The target is ferredoxin:thioredoxin reductase from Oceanispirochaeta.

Target sequence: MGRKTREDVQLFLEAVSKKQGLILNNDKDHVDSIADGLMEMYNSLGYFNCPCREAWGDRKKDRDIICPCSYCEMDVQEYGQCYCGLFVSEDSQDKELGSIPDRRDDELYP

Starting minibinder sequence: DDDYRLRLFRFLYNQFKNQYLRRRRRHHHHHHDRRYFRRRFFRFFRRRGFPDDLIDFFFFLLV

All structures and binding outcomes here are computational predictions, and none has been measured.

## Variant 1

Q: Is Q19G+R23M+R40D predicted to enhance affinity over the template, the best design so far?

A: No, predicted affinity is diminished. The binder's Q19 hydrogen-bonds to the target's C52, E54 and Y83, while its R23 and R40 form salt bridges with target E54. The variant has no reliable pose, but removing both positive partners of E54 and placing an acid nearby probably contributes. The starting design remains the template.

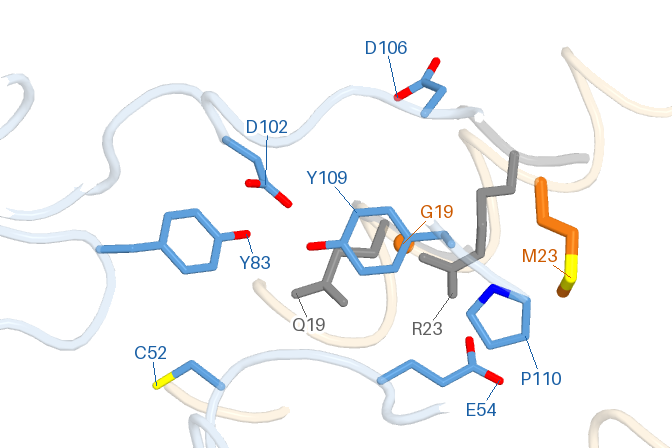
Q19G and R23M near target C52, E54, Y83 and Y109, with old side chains gray, new ones orange and target residues blue. In every panel, a dashed line is a polar contact in that particular model; some don't hold up in repeat predictions, and the text doesn't count them.

## Variant 2

Q: Suppose someone swaps in R22K. Is that an expected upgrade for binding?

A: No, the prediction is more of a wash. In the binder's first helix, R22 only grazes target D102 and D106. Lysine keeps the charge, hydrogen-bonds to the D102 backbone and rests against D106, but brings no clear benefit and is not kept.

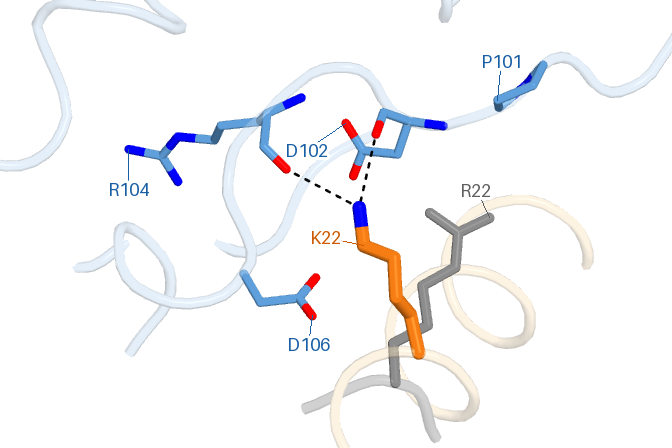
R22K beside target D102, R104 and D106.

## Variant 3

Q: Does R47D hurt predicted binding?

A: No, it is essentially unchanged. In the binder's second helix, R47 lies against target L45 and hydrogen-bonds to the A55 backbone. Aspartate gives up both contacts, though new hydrogen bonds from binder Q15 and N18 to target S99 may compensate. The template stands.

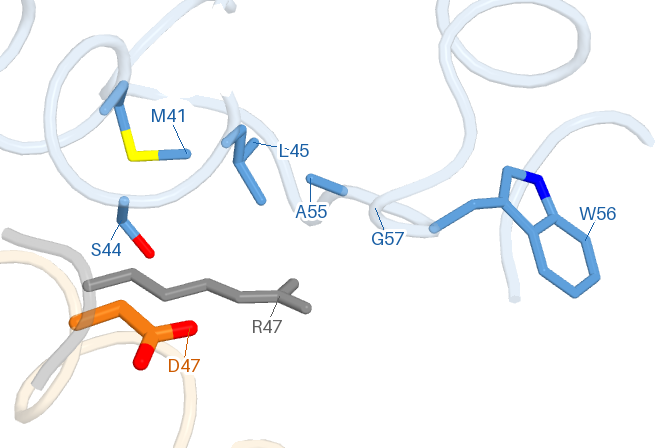
R47D near target S44, L45 and A55.

## Variant 4

Q: Is L8T+R22N+R23L predicted to be a better binder than the template?

A: No, a poorer one, so it is dropped. Binder L8 sits against target S33, and binder R23 pairs with target E54. No dependable pose emerges. Losing two positive charges beside an acidic surface is a plausible cause, but the mutations cannot be separated.

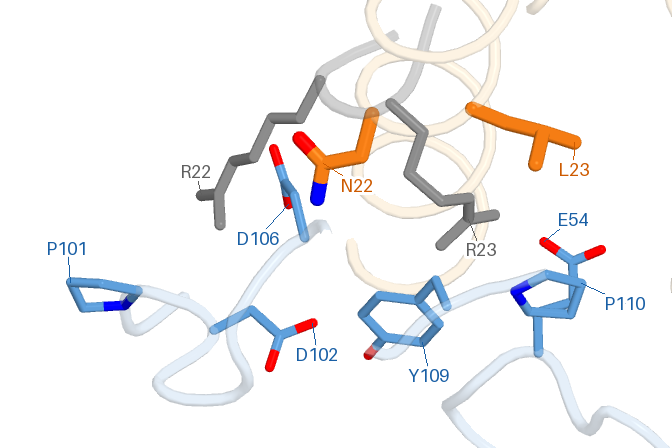
R23L and R22N near target E54, D102, D106 and Y109.

## Variant 5

Q: Does Q15Y+R26H+F44D show enhanced predicted affinity?

A: No, it is diminished, and the template stays. Binder Q15 hydrogen-bonds to the target's Y83 backbone, binder R26 pairs with target D106, and binder F44 covers the target loop from C52 to E54. The variant's placement is uncertain, but exchanging an aromatic ring for an acid beside E54 looks unfavorable.

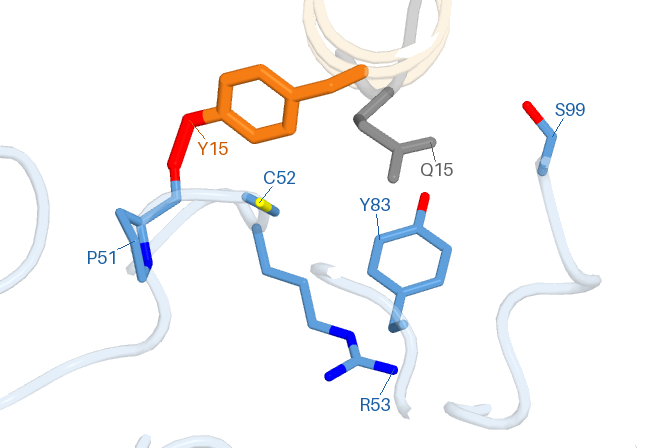
Q15Y near target C52, Y83 and S99.

## Variant 6

Q: Suppose R47L goes in. Is that a predicted upgrade?

A: Yes, an upgrade. Leucine keeps the contact with target L45 and trades arginine's hydrogen bond to target A55 for a backbone hydrogen bond with target S44. Binder R43 leaves target E54 for the A55 and W56 backbone. A nonpolar side chain may suit the neighboring L45 better than either charged residue does. R47L joins the template.

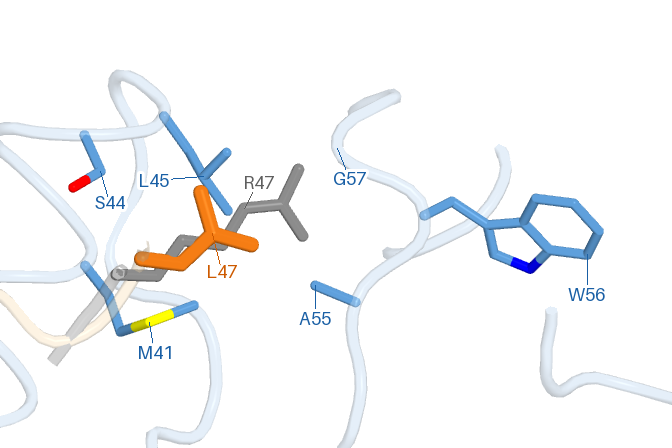
R47L beside target S44, L45, A55 and W56.

## Variant 7

Q: Does Y4R+Q15K+R23K hurt predicted binding?

A: No, it helps greatly. Binder Y4 has a backbone hydrogen bond with target S33, whereas R4 forms salt bridges with D32 and D36 on that target helix. Binder K15 retains glutamine's hydrogen bond to the target's Y83 backbone, and binder K23 leaves target E54 for the Y109 and P110 backbone. The new charge pairing is an appealing explanation, though no mutation is isolated. All three enter the template.

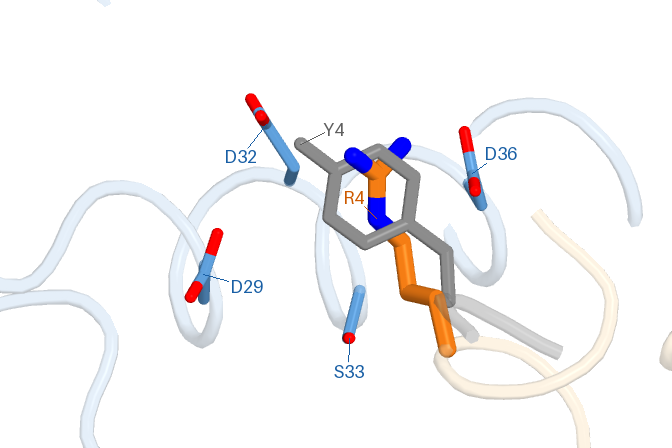
Y4R beside target D32, S33 and D36.

## Variant 8

Q: Is K23G+F44V+R48K expected to be the better binder?

A: No, it is predicted to be far poorer and is discarded. In the template, binder K23 holds the target's C-terminal end, F44 lies over target R53 and E54, and R48 hydrogen-bonds to the target's P51 and R53 backbone. No credible pose remains. Shortening all three side chains probably weakens several anchors at once.

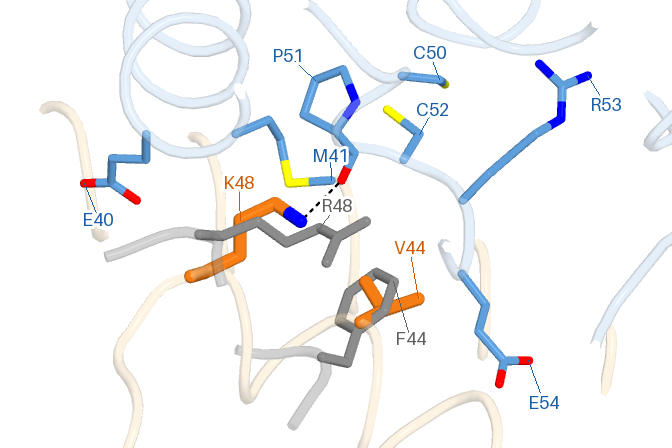
R48K and F44V near target M41, P51, R53 and E54.

## Variant 9

Q: Is affinity predicted to be enhanced with L8F+K15Q+F44Y?

A: No, it is comparable. Binder F8 reaches target I34 as well as S33, but binder F11 loses its own contact with I34. Binder Q15, like lysine, hydrogen-bonds to target Y83. Binder Y44 keeps the ring's packing and adds hydrogen bonds to the target's P51 and C52 backbone. These additions yield no clear gain, so the template is retained.

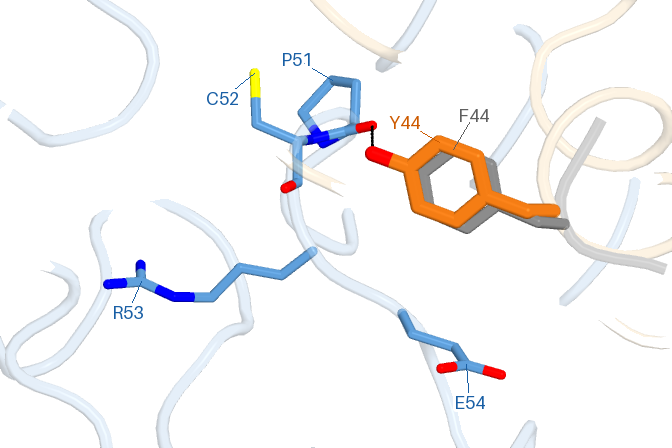
F44Y beside target P51, C52, R53 and E54.

## Variant 10

Q: Suppose someone tries F57R. Is an upgrade expected?

A: No, the predicted result is a wash. Position 57 is in the binder's third helix, and neither side chain makes lasting contact with the target, which likely explains the indifference. The template is unchanged.

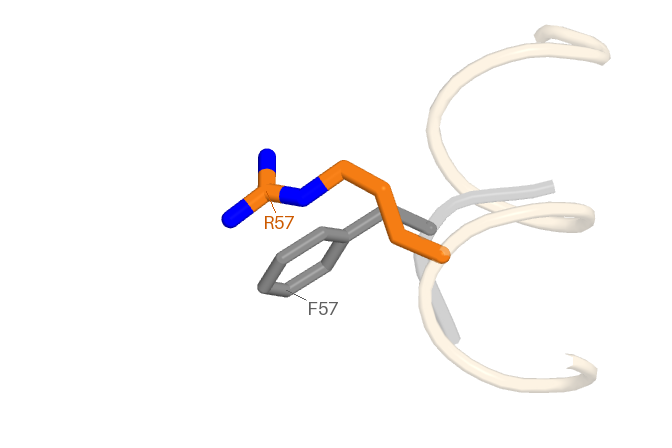
F57R, with no target residue near enough to draw.

## Variant 11

Q: Does L12A+K15L+R40L hurt binding in the model?

A: Yes, it hurts, and is rejected. Binder A12 loses leucine's contact with target C52. Binder L15 rests against target C52 and Y83 but lacks lysine's hydrogen-bonding tip, and binder L40 cannot form a salt bridge with target E54. The binder shifts, and its R4 moves from target D36 to D29. The lost contacts may together have held it in register.

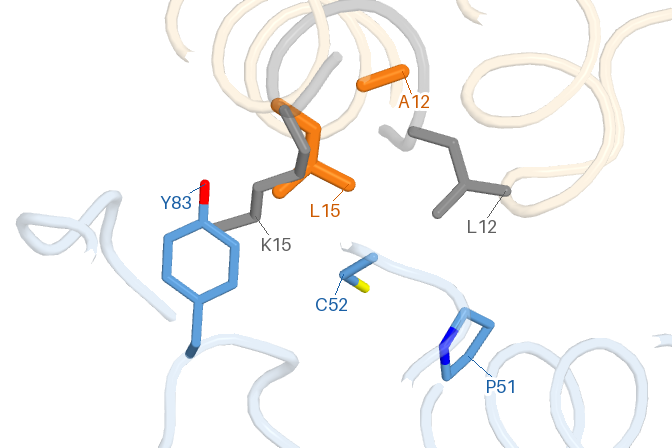
K15L and L12A near target P51, C52 and Y83.

## Variant 12

Q: Does R46Q make a better predicted binder than the template?

A: No, they are on par. Arginine and glutamine at this binder position both just brush target S44, so little seems to be at stake. The mutation is not adopted.

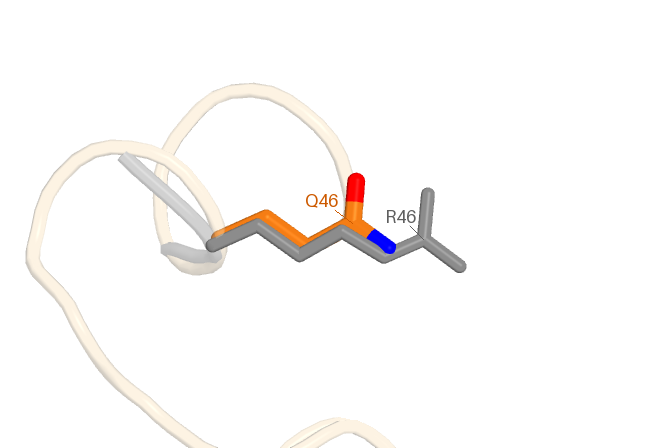
R46Q, with no target residue within drawing range.

## Variant 13

Q: Does K15E enhance predicted affinity?

A: No, it diminishes it. Binder K15 donates a hydrogen bond to the target's Y83 backbone. Glutamate still hydrogen-bonds to Y83, but loses that backbone bond and the packing. Binder R22 and K23 also lose hydrogen bonds to the target's C-terminal stretch. The site appears to favor a donor such as lysine or glutamine, and K15 stays.

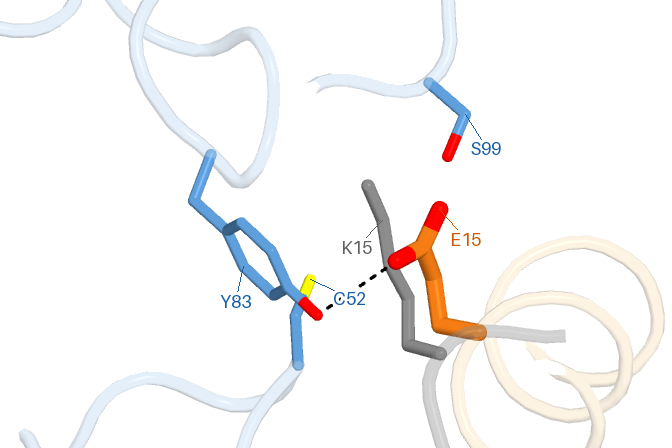
K15E beside target C52, Y83 and S99.

## Variant 14

Q: Suppose R5Q+L8R+F11M is swapped in. Is that a predicted upgrade?

A: No, a downgrade. Binder F11 nestles among target H30, I34, C52 and C84, whereas methionine reaches only C52. Binder R8 merely skims target S33, where leucine sits snugly, and Q5 loses arginine's faint contact with target D36 and E40. Poorer filling of this largely nonpolar patch is a likely cause. The template holds.

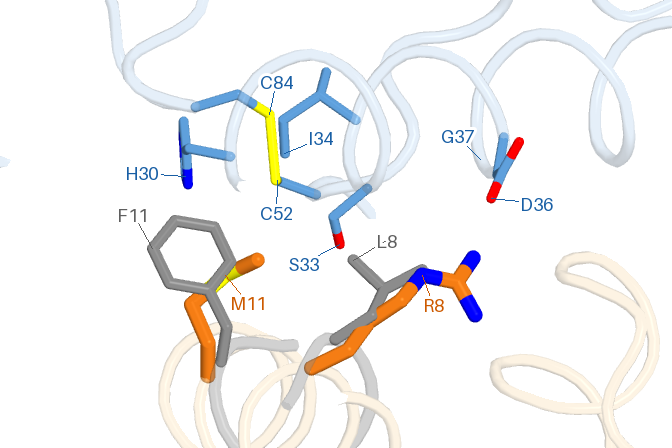
F11M and L8R near target H30, S33, I34, C52 and C84.

## Variant 15

Q: Is F11W expected to hurt binding?

A: No, predicted binding is essentially unchanged. Tryptophan preserves the contacts with target H30, I34 and C84 while exchanging C52 for L97. The patch seems to accept either aromatic ring, and the template keeps F11.

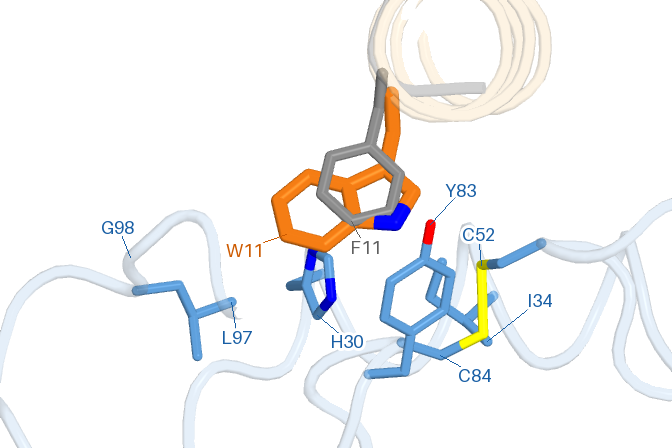
F11W among target H30, I34, C52, C84 and L97.

## Variant 16

Q: Is L8F+L12I+R46D predicted to be a better binder?

A: No, a far poorer one, and it is set aside. Binder F8 spreads from target S33 onto H30 and I34, I12 loosens leucine's contact with target C52, and D46 loses touch with target S44. The binder shifts, breaking its R4 salt bridge with target D36. Since L8F is tolerated in variant 9, suspicion falls on the other mutations or the combination.

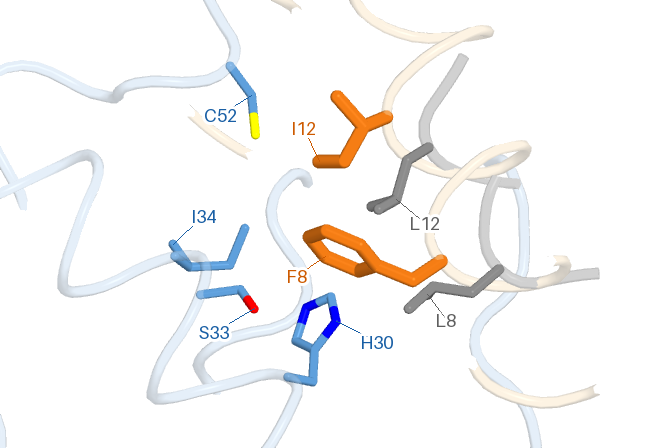
L8F and L12I near target H30, S33, I34 and C52, with the old binder overlaid on the new pose.

## Variant 17

Q: Does K23R+F37V+F57R show enhanced predicted affinity over the template?

A: Yes, it is enhanced. Binder R23 regains the salt bridge with target E54 and keeps lysine's hydrogen bond to the P110 backbone. Binder positions 37 and 57 have no lasting target contact before or after. As F57R alone is neutral, K23R is the likeliest contributor, though an indirect effect of F37V cannot be excluded. All three are kept.

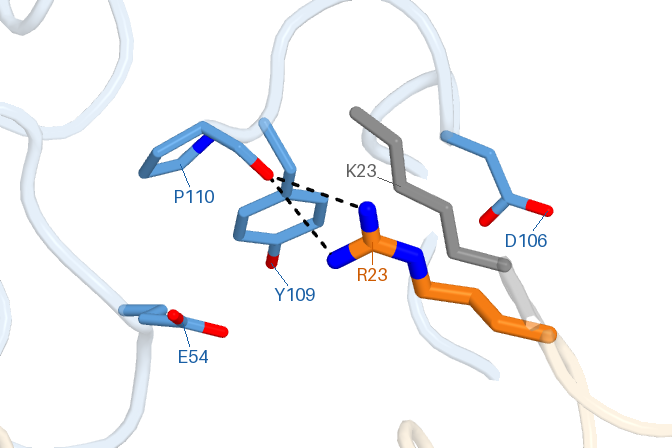
K23R beside target E54, Y109 and P110.

## What the predictions favor

The best design carries Y4R+Q15K+F37V+R47L+F57R, with position 23 back at arginine. It is predicted to bind far better than the start, with a confidently modelled interface.

Final sequence: DDDRRLRLFRFLYNKFKNQYLRRRRRHHHHHHDRRYVRRRFFRFFRLRGFPDDLIDRFFFLLV

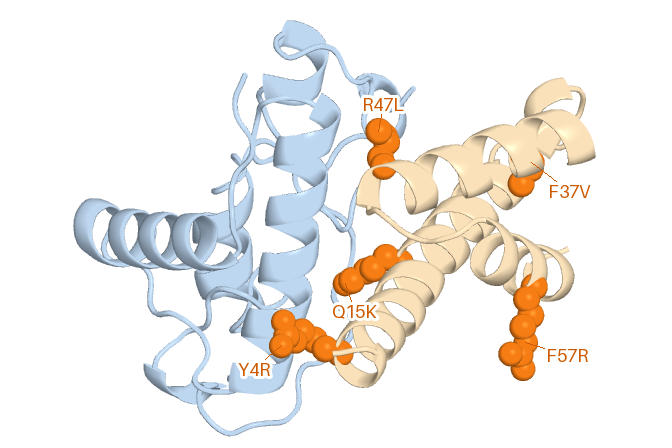
The final complex, with the target pale blue, the binder pale orange and side chains that differ from the start as orange spheres.

The predictions favor positive side chains facing the target's acids: binder R4 at D36, R23 and R40 at E54, and R22 and R26 at D106. They also favor a nonpolar center, with an aromatic ring at binder position 11 and leucines at 8 and 12, covering target S33, I34, C52 and C84.

Binder position 15 appears to need a hydrogen-bond donor for the target's Y83 backbone. Along the target loop from P51 to E54, the favored partners are an aromatic residue at binder 44 and arginine at 48, with leucine at 47 near target S44 and L45. Several of these preferences rest on combined mutations and are less certain.

The predictions argue against an acid at binder position 15, removing the positive charges around target E54, and shrinking the side chains that cover the target's C52 loop.